User: The target is a site-specific integrase from Methylobacteriaceae.

Target sequence: MNPAHRIRLPRADNARDRRLNEGEYRRLMVALDSSSRWYMKPIVIIALETGMRRGEILSLEAKNVNLVDGIAYLPLTKSGRSRRVPLTPKAIETLEPLLNRLRLFPISAPSVRQGWLDITRRAALIDFRLHDCRHEAISRFFEMRLSVPEVALISGHRSLAMLHRYTHLRPENVARKIRSLSK

Starting minibinder sequence: GKKEKQLKRIKEMTEVLALIAEEVQDKFNKLVEYIRQGSPKAEAQRKEYIRMVNLYLSQKAKLMQHIKDYLQ

Predicted starting complex, target first:
């Protein structure tokens, strides 16, 4: 009897390399500022600043946000991972006015999806998905020189190998760094 | 009212179009620089410039239609 051995395929979104350039960011902010859906701008800013998934953002509760320490706690979910997410100054500014609520975003996932479709159309953003904000955030963290373990802590990735695509490690670059540090 | 909402939409579209116009100019300036340098990046930059020009024209056409509807 052969035991069943299941091979898990990579998620399709791991292959996307859709970044948000400065012009696109500015257009996105114009559309968000004009939106009647008050929750869209804060949700998008948090996604871009922290890399949180939509479901994680929608589950935020005031008791789990510590603005003094700059930490949002994401408790154990059905996916099995809890973590503490560092907050940038912009994320802190965005969350602060929402902390008078038990649940920061009492908004359904379908409502966010509808709002996103409207926002991207109005901002003239082509082929930019809300989940691409997570890729943008992770890319920005590596551009800030955070290490793979640090980014894995923030993003909640289970395997550091899943972050390899962002590191751009090449022997020639490592050799240059070694020479620089050996002076 | 309806006219106020239409006007708010037109103002937003105008601002977005102005931002796209800035992006088109930036892409053009970079394209000229790459061509002058003989850079291998010039071909990709040319495609990006053309893509942004087409986006500008598409959004301008939409704005013109909204203005036409508002004035009727």
């Amino acid at each position: 009897m052969n035991p069943a051995h299941r091979i898990r395929l990579p998620r399709a979104d791991n292959a996307r390399d859709r970044r948000l350039n400065e012009g696109e960011y500015r257009r996105l902010m114009v559309a968000l500022d004009s939106s009647s859906r008050w929750y869209m701008k804060p949700i998008v800013i948090i996604a871009l600043e922290t890399g949180m998934r939509r479901g994680e953002i929608l589950s935020l509760e005031a008791k789990n946000v510590n603005l003094v320490d700059g930490i949002a706690y994401l408790p154990l979910t059905k996916s099995g991972r809890s973590r503490r997410v560092p907050l940038t100054p912009k994320a802190i500014e965005t969350l602060e006015p929402l902390l008078n609520r038990l649940r920061l975003f009492p908004i359904s996932a379908p409502s966010v999806r509808q709002g996103w479709l409207d926002i991207t159309r109005r901002a003239a953003l082509i082929d930019f998905r809300l989940h691409d904000c997570r890729h943008e955030a992770i890319s920005r963290f590596f551009e800030m020189r955070l290490s793979v373990p640090e980014v894995a802590l923030i993003s909640g990735h289970r395997s550091l190998a899943m972050l390899h695509r962002y590191t751009h490690l090449r022997p020639e670059n490592v050799a240059r760094k070694i020479r620089s540090l050996s002076k | 009212g309806k006219k106020e909402k239409q006007l708010k939409r037109i103002k937003e579209m105008t601002e977005v179009l102005a931002l796209i116009a800035e992006e088109v100019q930036d892409k053009f300036n970079k394209l000229v620089e790459y061509i002058r340098q003989g850079s291998p990046k010039a071909e990709a930059q040319r495609k990006e410039y053309i893509r942004m020009v087409n986006l500008y024209l598409s959004q301008k056409a939409k704005l013109m239609q909204h203005i036409k509807d508002y004035l009727q």

Reply: All structures and all changes in binding discussed here are computed predictions, with no measurement to confirm them.

User: What does E48K do to the starting binder?

Reply: E48K is expected to help, and this candidate becomes the parent, the design on which further mutations are made. Position 48 lies in the binder's second helix, where neither glutamate nor lysine keeps a steady contact with the target. The mutation reverses a charge, but the contacts do not explain the gain.

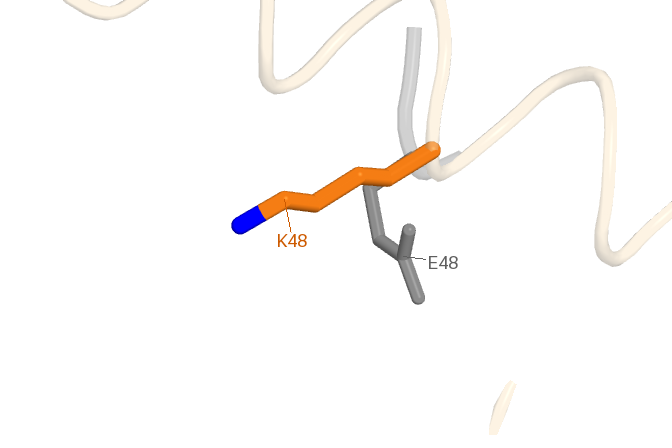
Binder mutation E48K, with the old side chain gray and the new one orange; target residues, blue in close-ups, are too distant to appear here. Dashes in these pictures mark polar contacts in a single prediction; some don't hold up in repeat predictions, and the text doesn't count them.

User: And I50E, in the same helix?

Reply: The I50E candidate is predicted to bind better, so the parent now carries E48K/I50E. A hydrophobic side chain becomes acidic, and neither has a lasting contact with the target, leaving the cause unclear. Since E48K shifts the charge the opposite way, a simple preference in net charge cannot account for both.

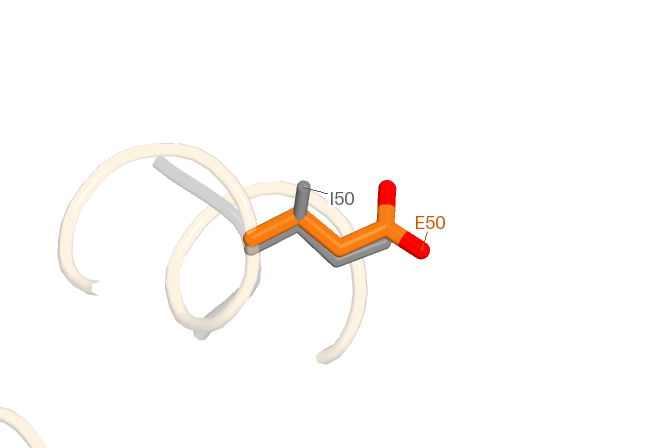
Binder mutation I50E, with no target residue near enough to draw.

User: What about E15K, in the first helix?

Reply: E15K is expected to hurt badly, and the parent stays. Both glutamate and lysine rest against the target's V30, so no lost contact accounts for it. The target site is rich in arginine, including R26, R27 and R122, and a plausible inference is that it disfavors a positive charge here.

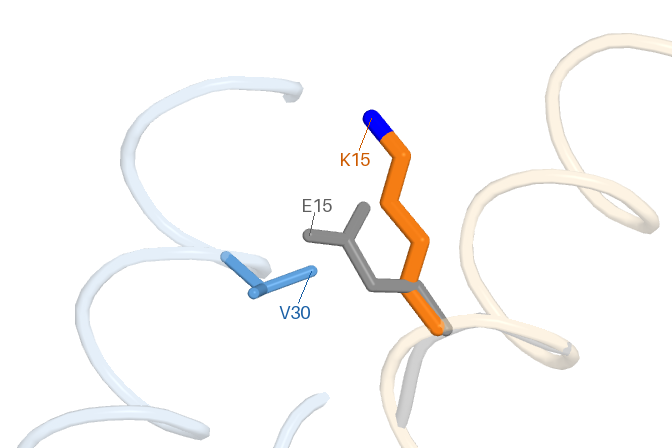
Binder mutation E15K beside the target's V30.

User: How does E23K fare?

Reply: With E23K, the binder is predicted to bind far worse, and the mutation is dropped. The parent's E23, in the first helix, lies against the target's G23 and forms a salt bridge with its R27. Lysine would replace that attraction with repulsion. The candidate cannot be placed reliably on the target, so this reasoning rests on the parent's contacts.

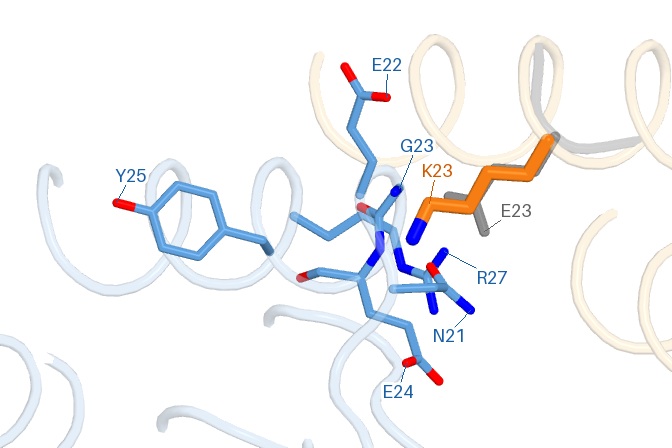
E23K overlaid on the parent's pose, with target residues N21, E22, G23, E24, Y25 and R27.

User: What happens with E12M?

Reply: E12M is expected to hurt a great deal and is not kept. In the first helix, the binder's E12 touches the target's S34 and R122, with a hydrogen bond to the serine and a salt bridge to the arginine. Methionine preserves the packing but loses both polar interactions. The binder's V16 gains contact with the target's R27, apparently too little to compensate.

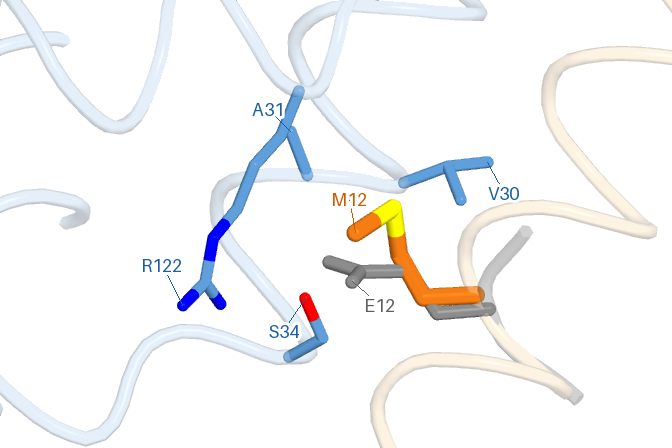
Binder mutation E12M among target residues V30, A31, S34 and R122.

User: What does the neutral replacement E23N do?

Reply: E23N gives a candidate predicted to bind much worse, leaving the parent in place. No dependable bound arrangement emerges. Asparagine is shorter than glutamate and cannot form the salt bridge to the target's R27. Together with E23K, this suggests that losing the acid is costly even when no positive charge is added.

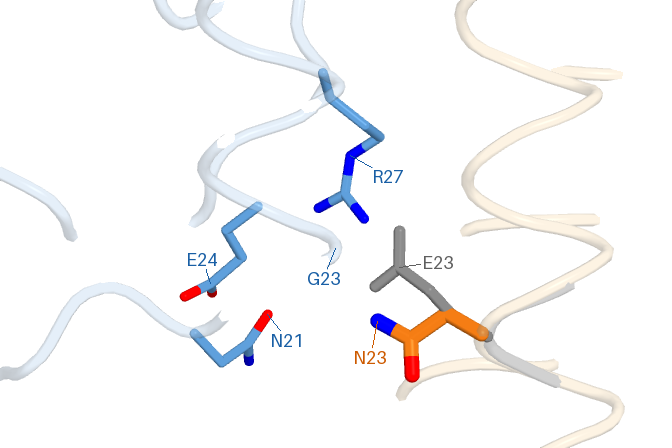
E23N superimposed on the parent's pose, near target residues N21, G23, E24 and R27.

User: How about E15R/E22Q together?

Reply: The pair is expected to hurt severely and is set aside. Arginine at binder position 15 still touches the target's V30. Further along the first helix, the binder's E22 has a salt bridge to the target's R26, whereas glutamine holds no steady contact. The lost bridge and the added positive charge could each contribute, and this candidate does not separate them.

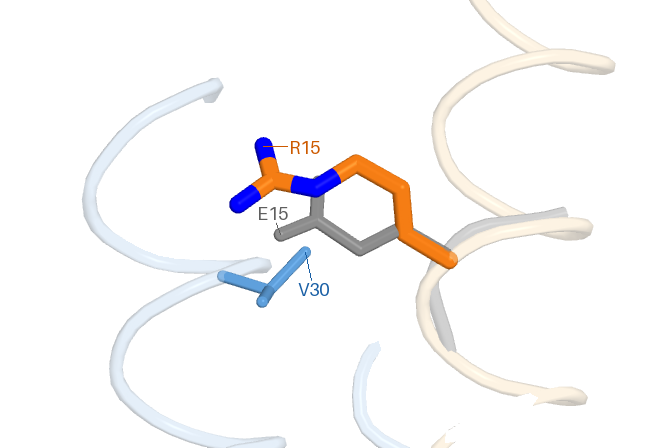
The binder's E15R mutation next to the target's V30.

User: What is the prediction for V16W?

Reply: The V16W candidate is predicted to bind far worse, so valine stays. The binder's V16 sits in the first helix against the target's V30, a contact between small hydrophobic side chains. With tryptophan, the binder's placement becomes uncertain. The large ring system may simply not fit the space.

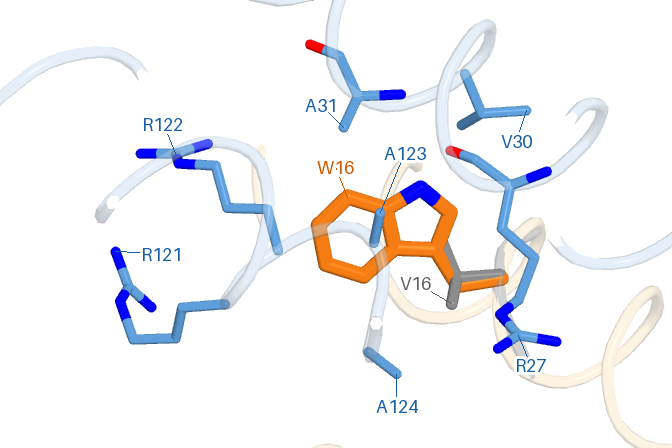
V16W laid over the parent's pose, with target residues R27, V30, A31 and R121 through A124.

User: And E15K/I20V?

Reply: E15K/I20V is expected to hurt greatly and is not carried forward. The binder's K15 still meets the target's V30, and the smaller valine at position 20, also in the first helix, still meets the target's R27. E15K alone already carries a large predicted penalty, so little can be concluded about I20V.

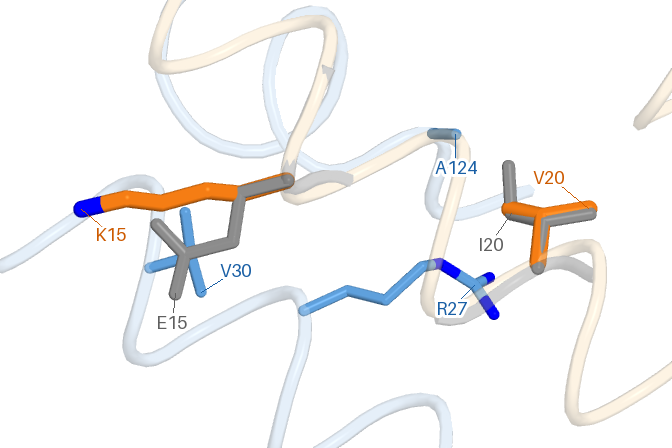
Binder mutations E15K/I20V with target residues R27, V30 and A124.

User: What comes of E12R?

Reply: E12R leaves the binder predicted to bind much worse, and the parent is unchanged. It removes the glutamate that bonds with the target's S34 and R122 and would put one arginine opposite another. Repulsion is a reasonable inference, although the modelled complex is too uncertain to assign new contacts.

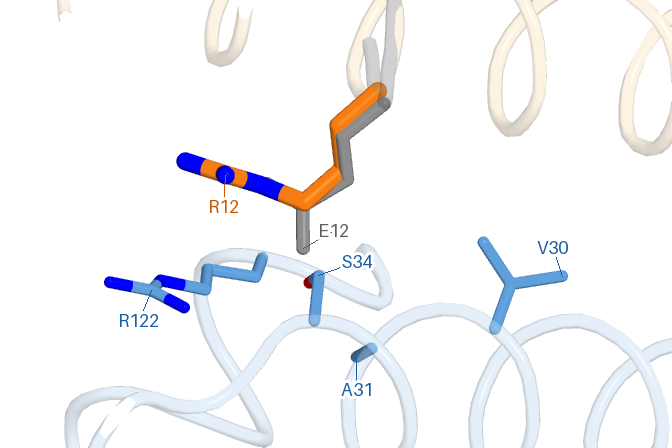
Binder mutation E12R with target residues V30, A31, S34 and R122.

User: What does V16I/I20L do?

Reply: V16I/I20L is expected to help, and it joins E48K/I50E in the parent. Isoleucine at binder position 16 keeps the contact with the target's V30 and also reaches its R27 and A123. Leucine at 20 lies against the target's R27, as isoleucine does. Elsewhere in the first helix, the binder's K8 now touches the target's S34 and hydrogen bonds to its backbone. A slightly larger aliphatic side chain at 16 may fill the space better, but neither mutation appears alone, so the credit belongs to the pair.

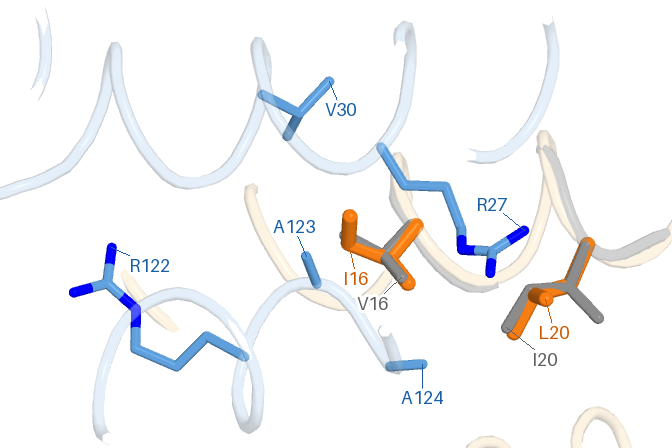
Binder mutations V16I/I20L among target residues R27, V30, R122, A123 and A124.

User: How does R9N/L19Y compare with that parent?

Reply: It is predicted to bind far worse and is discarded. In the parent's first helix, R9 leans on the target's R122 despite their like charges, and L19 nestles against the target's R26 and R27. The candidate has no trustworthy bound position. Asparagine might lose packing, or the bulkier tyrosine might crowd the arginines, but their effects cannot be told apart.

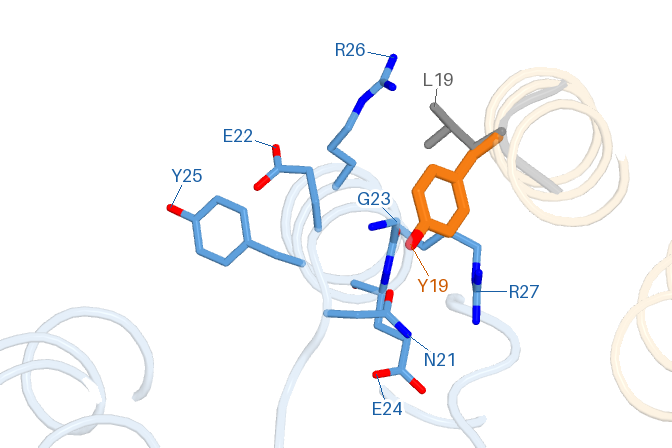
L19Y overlaid on the parent's pose, beside target residues N21 through R27.

User: What about K8R/E22Y?

Reply: K8R/E22Y is expected to hurt substantially, so the parent stands. Neither new side chain holds a steady contact. Arginine keeps the charge of the binder's K8 but loses its packing and backbone hydrogen bond with the target's S34, while tyrosine gives up the salt bridge to the target's R26. Either loss, or both, could be responsible.

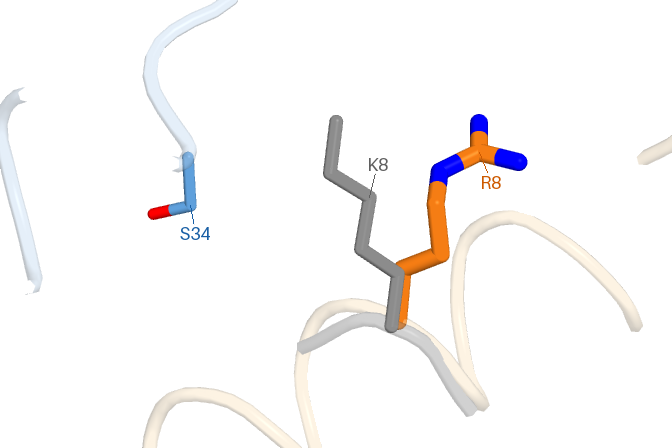
The binder's K8R mutation near the target's S34.

User: And Q59L, in the second helix?

Reply: With Q59L the candidate is predicted to bind much worse, and glutamine is retained. The binder's Q59 rests on the target's A124, a contact that leucine does not maintain despite being more hydrophobic. Glutamine's longer reach or polar tip may suit this spot, though the lost contact hardly explains so large an effect.

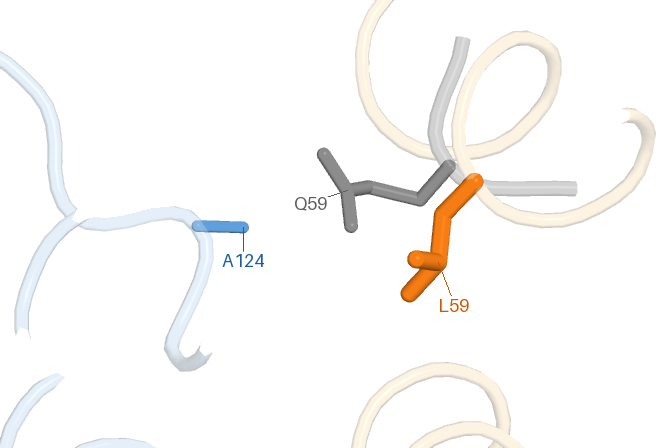
Binder mutation Q59L beside the target's A124.

User: What happens with K8E/R9M?

Reply: This combination is expected to hurt heavily and is not adopted. Glutamate at binder position 8 loses the hydrogen bond and packing with the target's S34. Methionine at 9 removes the like charge beside the target's R122 but only grazes that residue. The lost contacts may outweigh any electrostatic relief, so a more negative binder is not automatically favored.

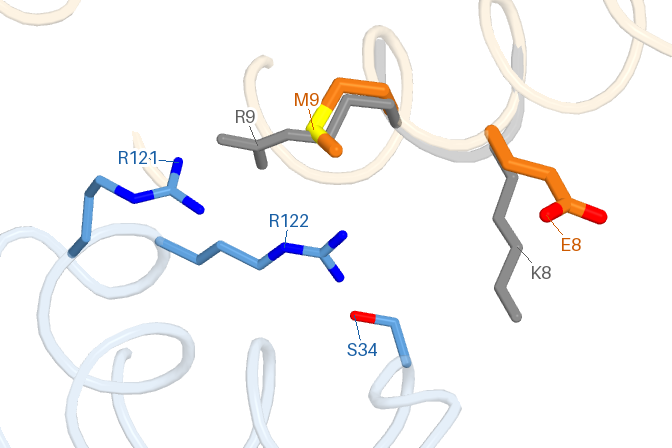
Binder mutations K8E/R9M with target residues S34, R121 and R122.

User: How does K8S/I16W turn out?

Reply: K8S/I16W is predicted to bind far worse, and the parent remains. The candidate finds no reliable placement. Serine is probably too short to reach the target's S34 as lysine does, and tryptophan may overfill the space beside the target's R27, V30 and A123. That agrees with V16W, although here the two mutations cannot be separated.

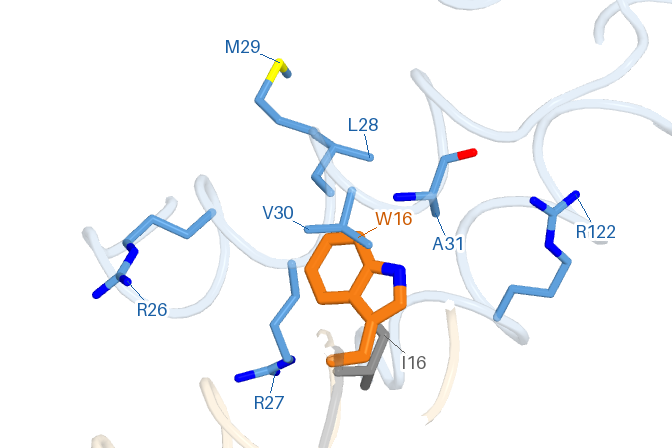
I16W superimposed on the parent's pose, with target residues R26 through A31 and R122.

User: What does E12A do?

Reply: E12A is expected to hurt sharply and is left out. Alanine only brushes the target's V30, S34 and R122, and the salt bridge to R122 disappears. The binder's K8 also loses its hydrogen bond to the target's S34 backbone, while the binder's I16 gains contact with the target's A31 and R122. As with E12M, extra packing does not appear to replace the acid.

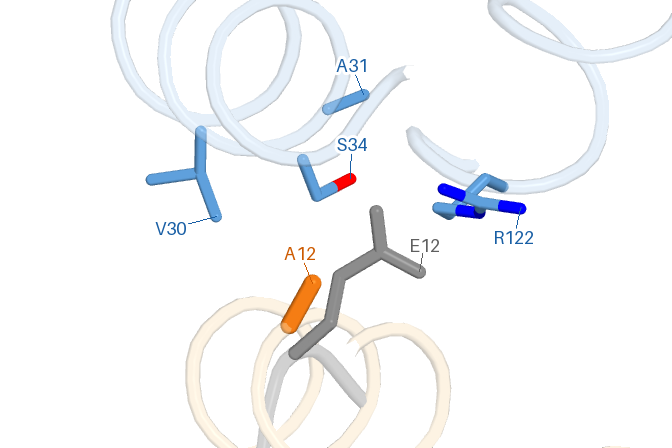
Binder mutation E12A among target residues V30, A31, S34 and R122.

User: Which design is best overall?

Reply: The best carries V16I/I20L/E48K/I50E. It is predicted to bind far better than the starting binder, and its interface is modelled with confidence.

Final sequence: GKKEKQLKRIKEMTEILALLAEEVQDKFNKLVEYIRQGSPKAEAQRKKYERMVNLYLSQKAKLMQHIKDYLQ

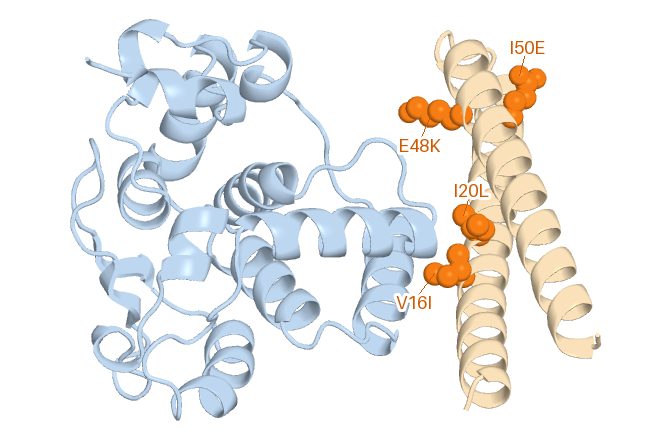
The whole final complex, with the target pale blue, the binder pale orange and the side chains changed by V16I/I20L/E48K/I50E as orange spheres.

User: What does this target want from a binder?

Reply: The predictions favor a first helix that presents acids to the target's arginines: binder E12 to R122, E22 to R26 and E23 to R27. The evidence is strongest at 12 and 23, where neutral and positive replacements alike are expected to hurt; E22 changes only alongside other mutations. Glutamate is also favored over lysine at binder position 15, against the target's V30.

Between these acids, the predictions favor medium-sized aliphatic side chains, with the binder's I16, L19 and L20 together covering the target's R26, R27, V30 and A123. They also support keeping binder K8 at the target's S34 and binder R9 at its R122, though neither is changed in isolation. From the second helix, L55 rests on the target's A124 and I126, and Q59 on its A124. The binder's K48 and E50 are favored for reasons the contacts do not reveal.

The changes to avoid, according to the predictions, are removing the bridging acids, placing positive charge at binder positions 12, 15 or 23, putting tryptophan at 16, and exchanging Q59 for leucine.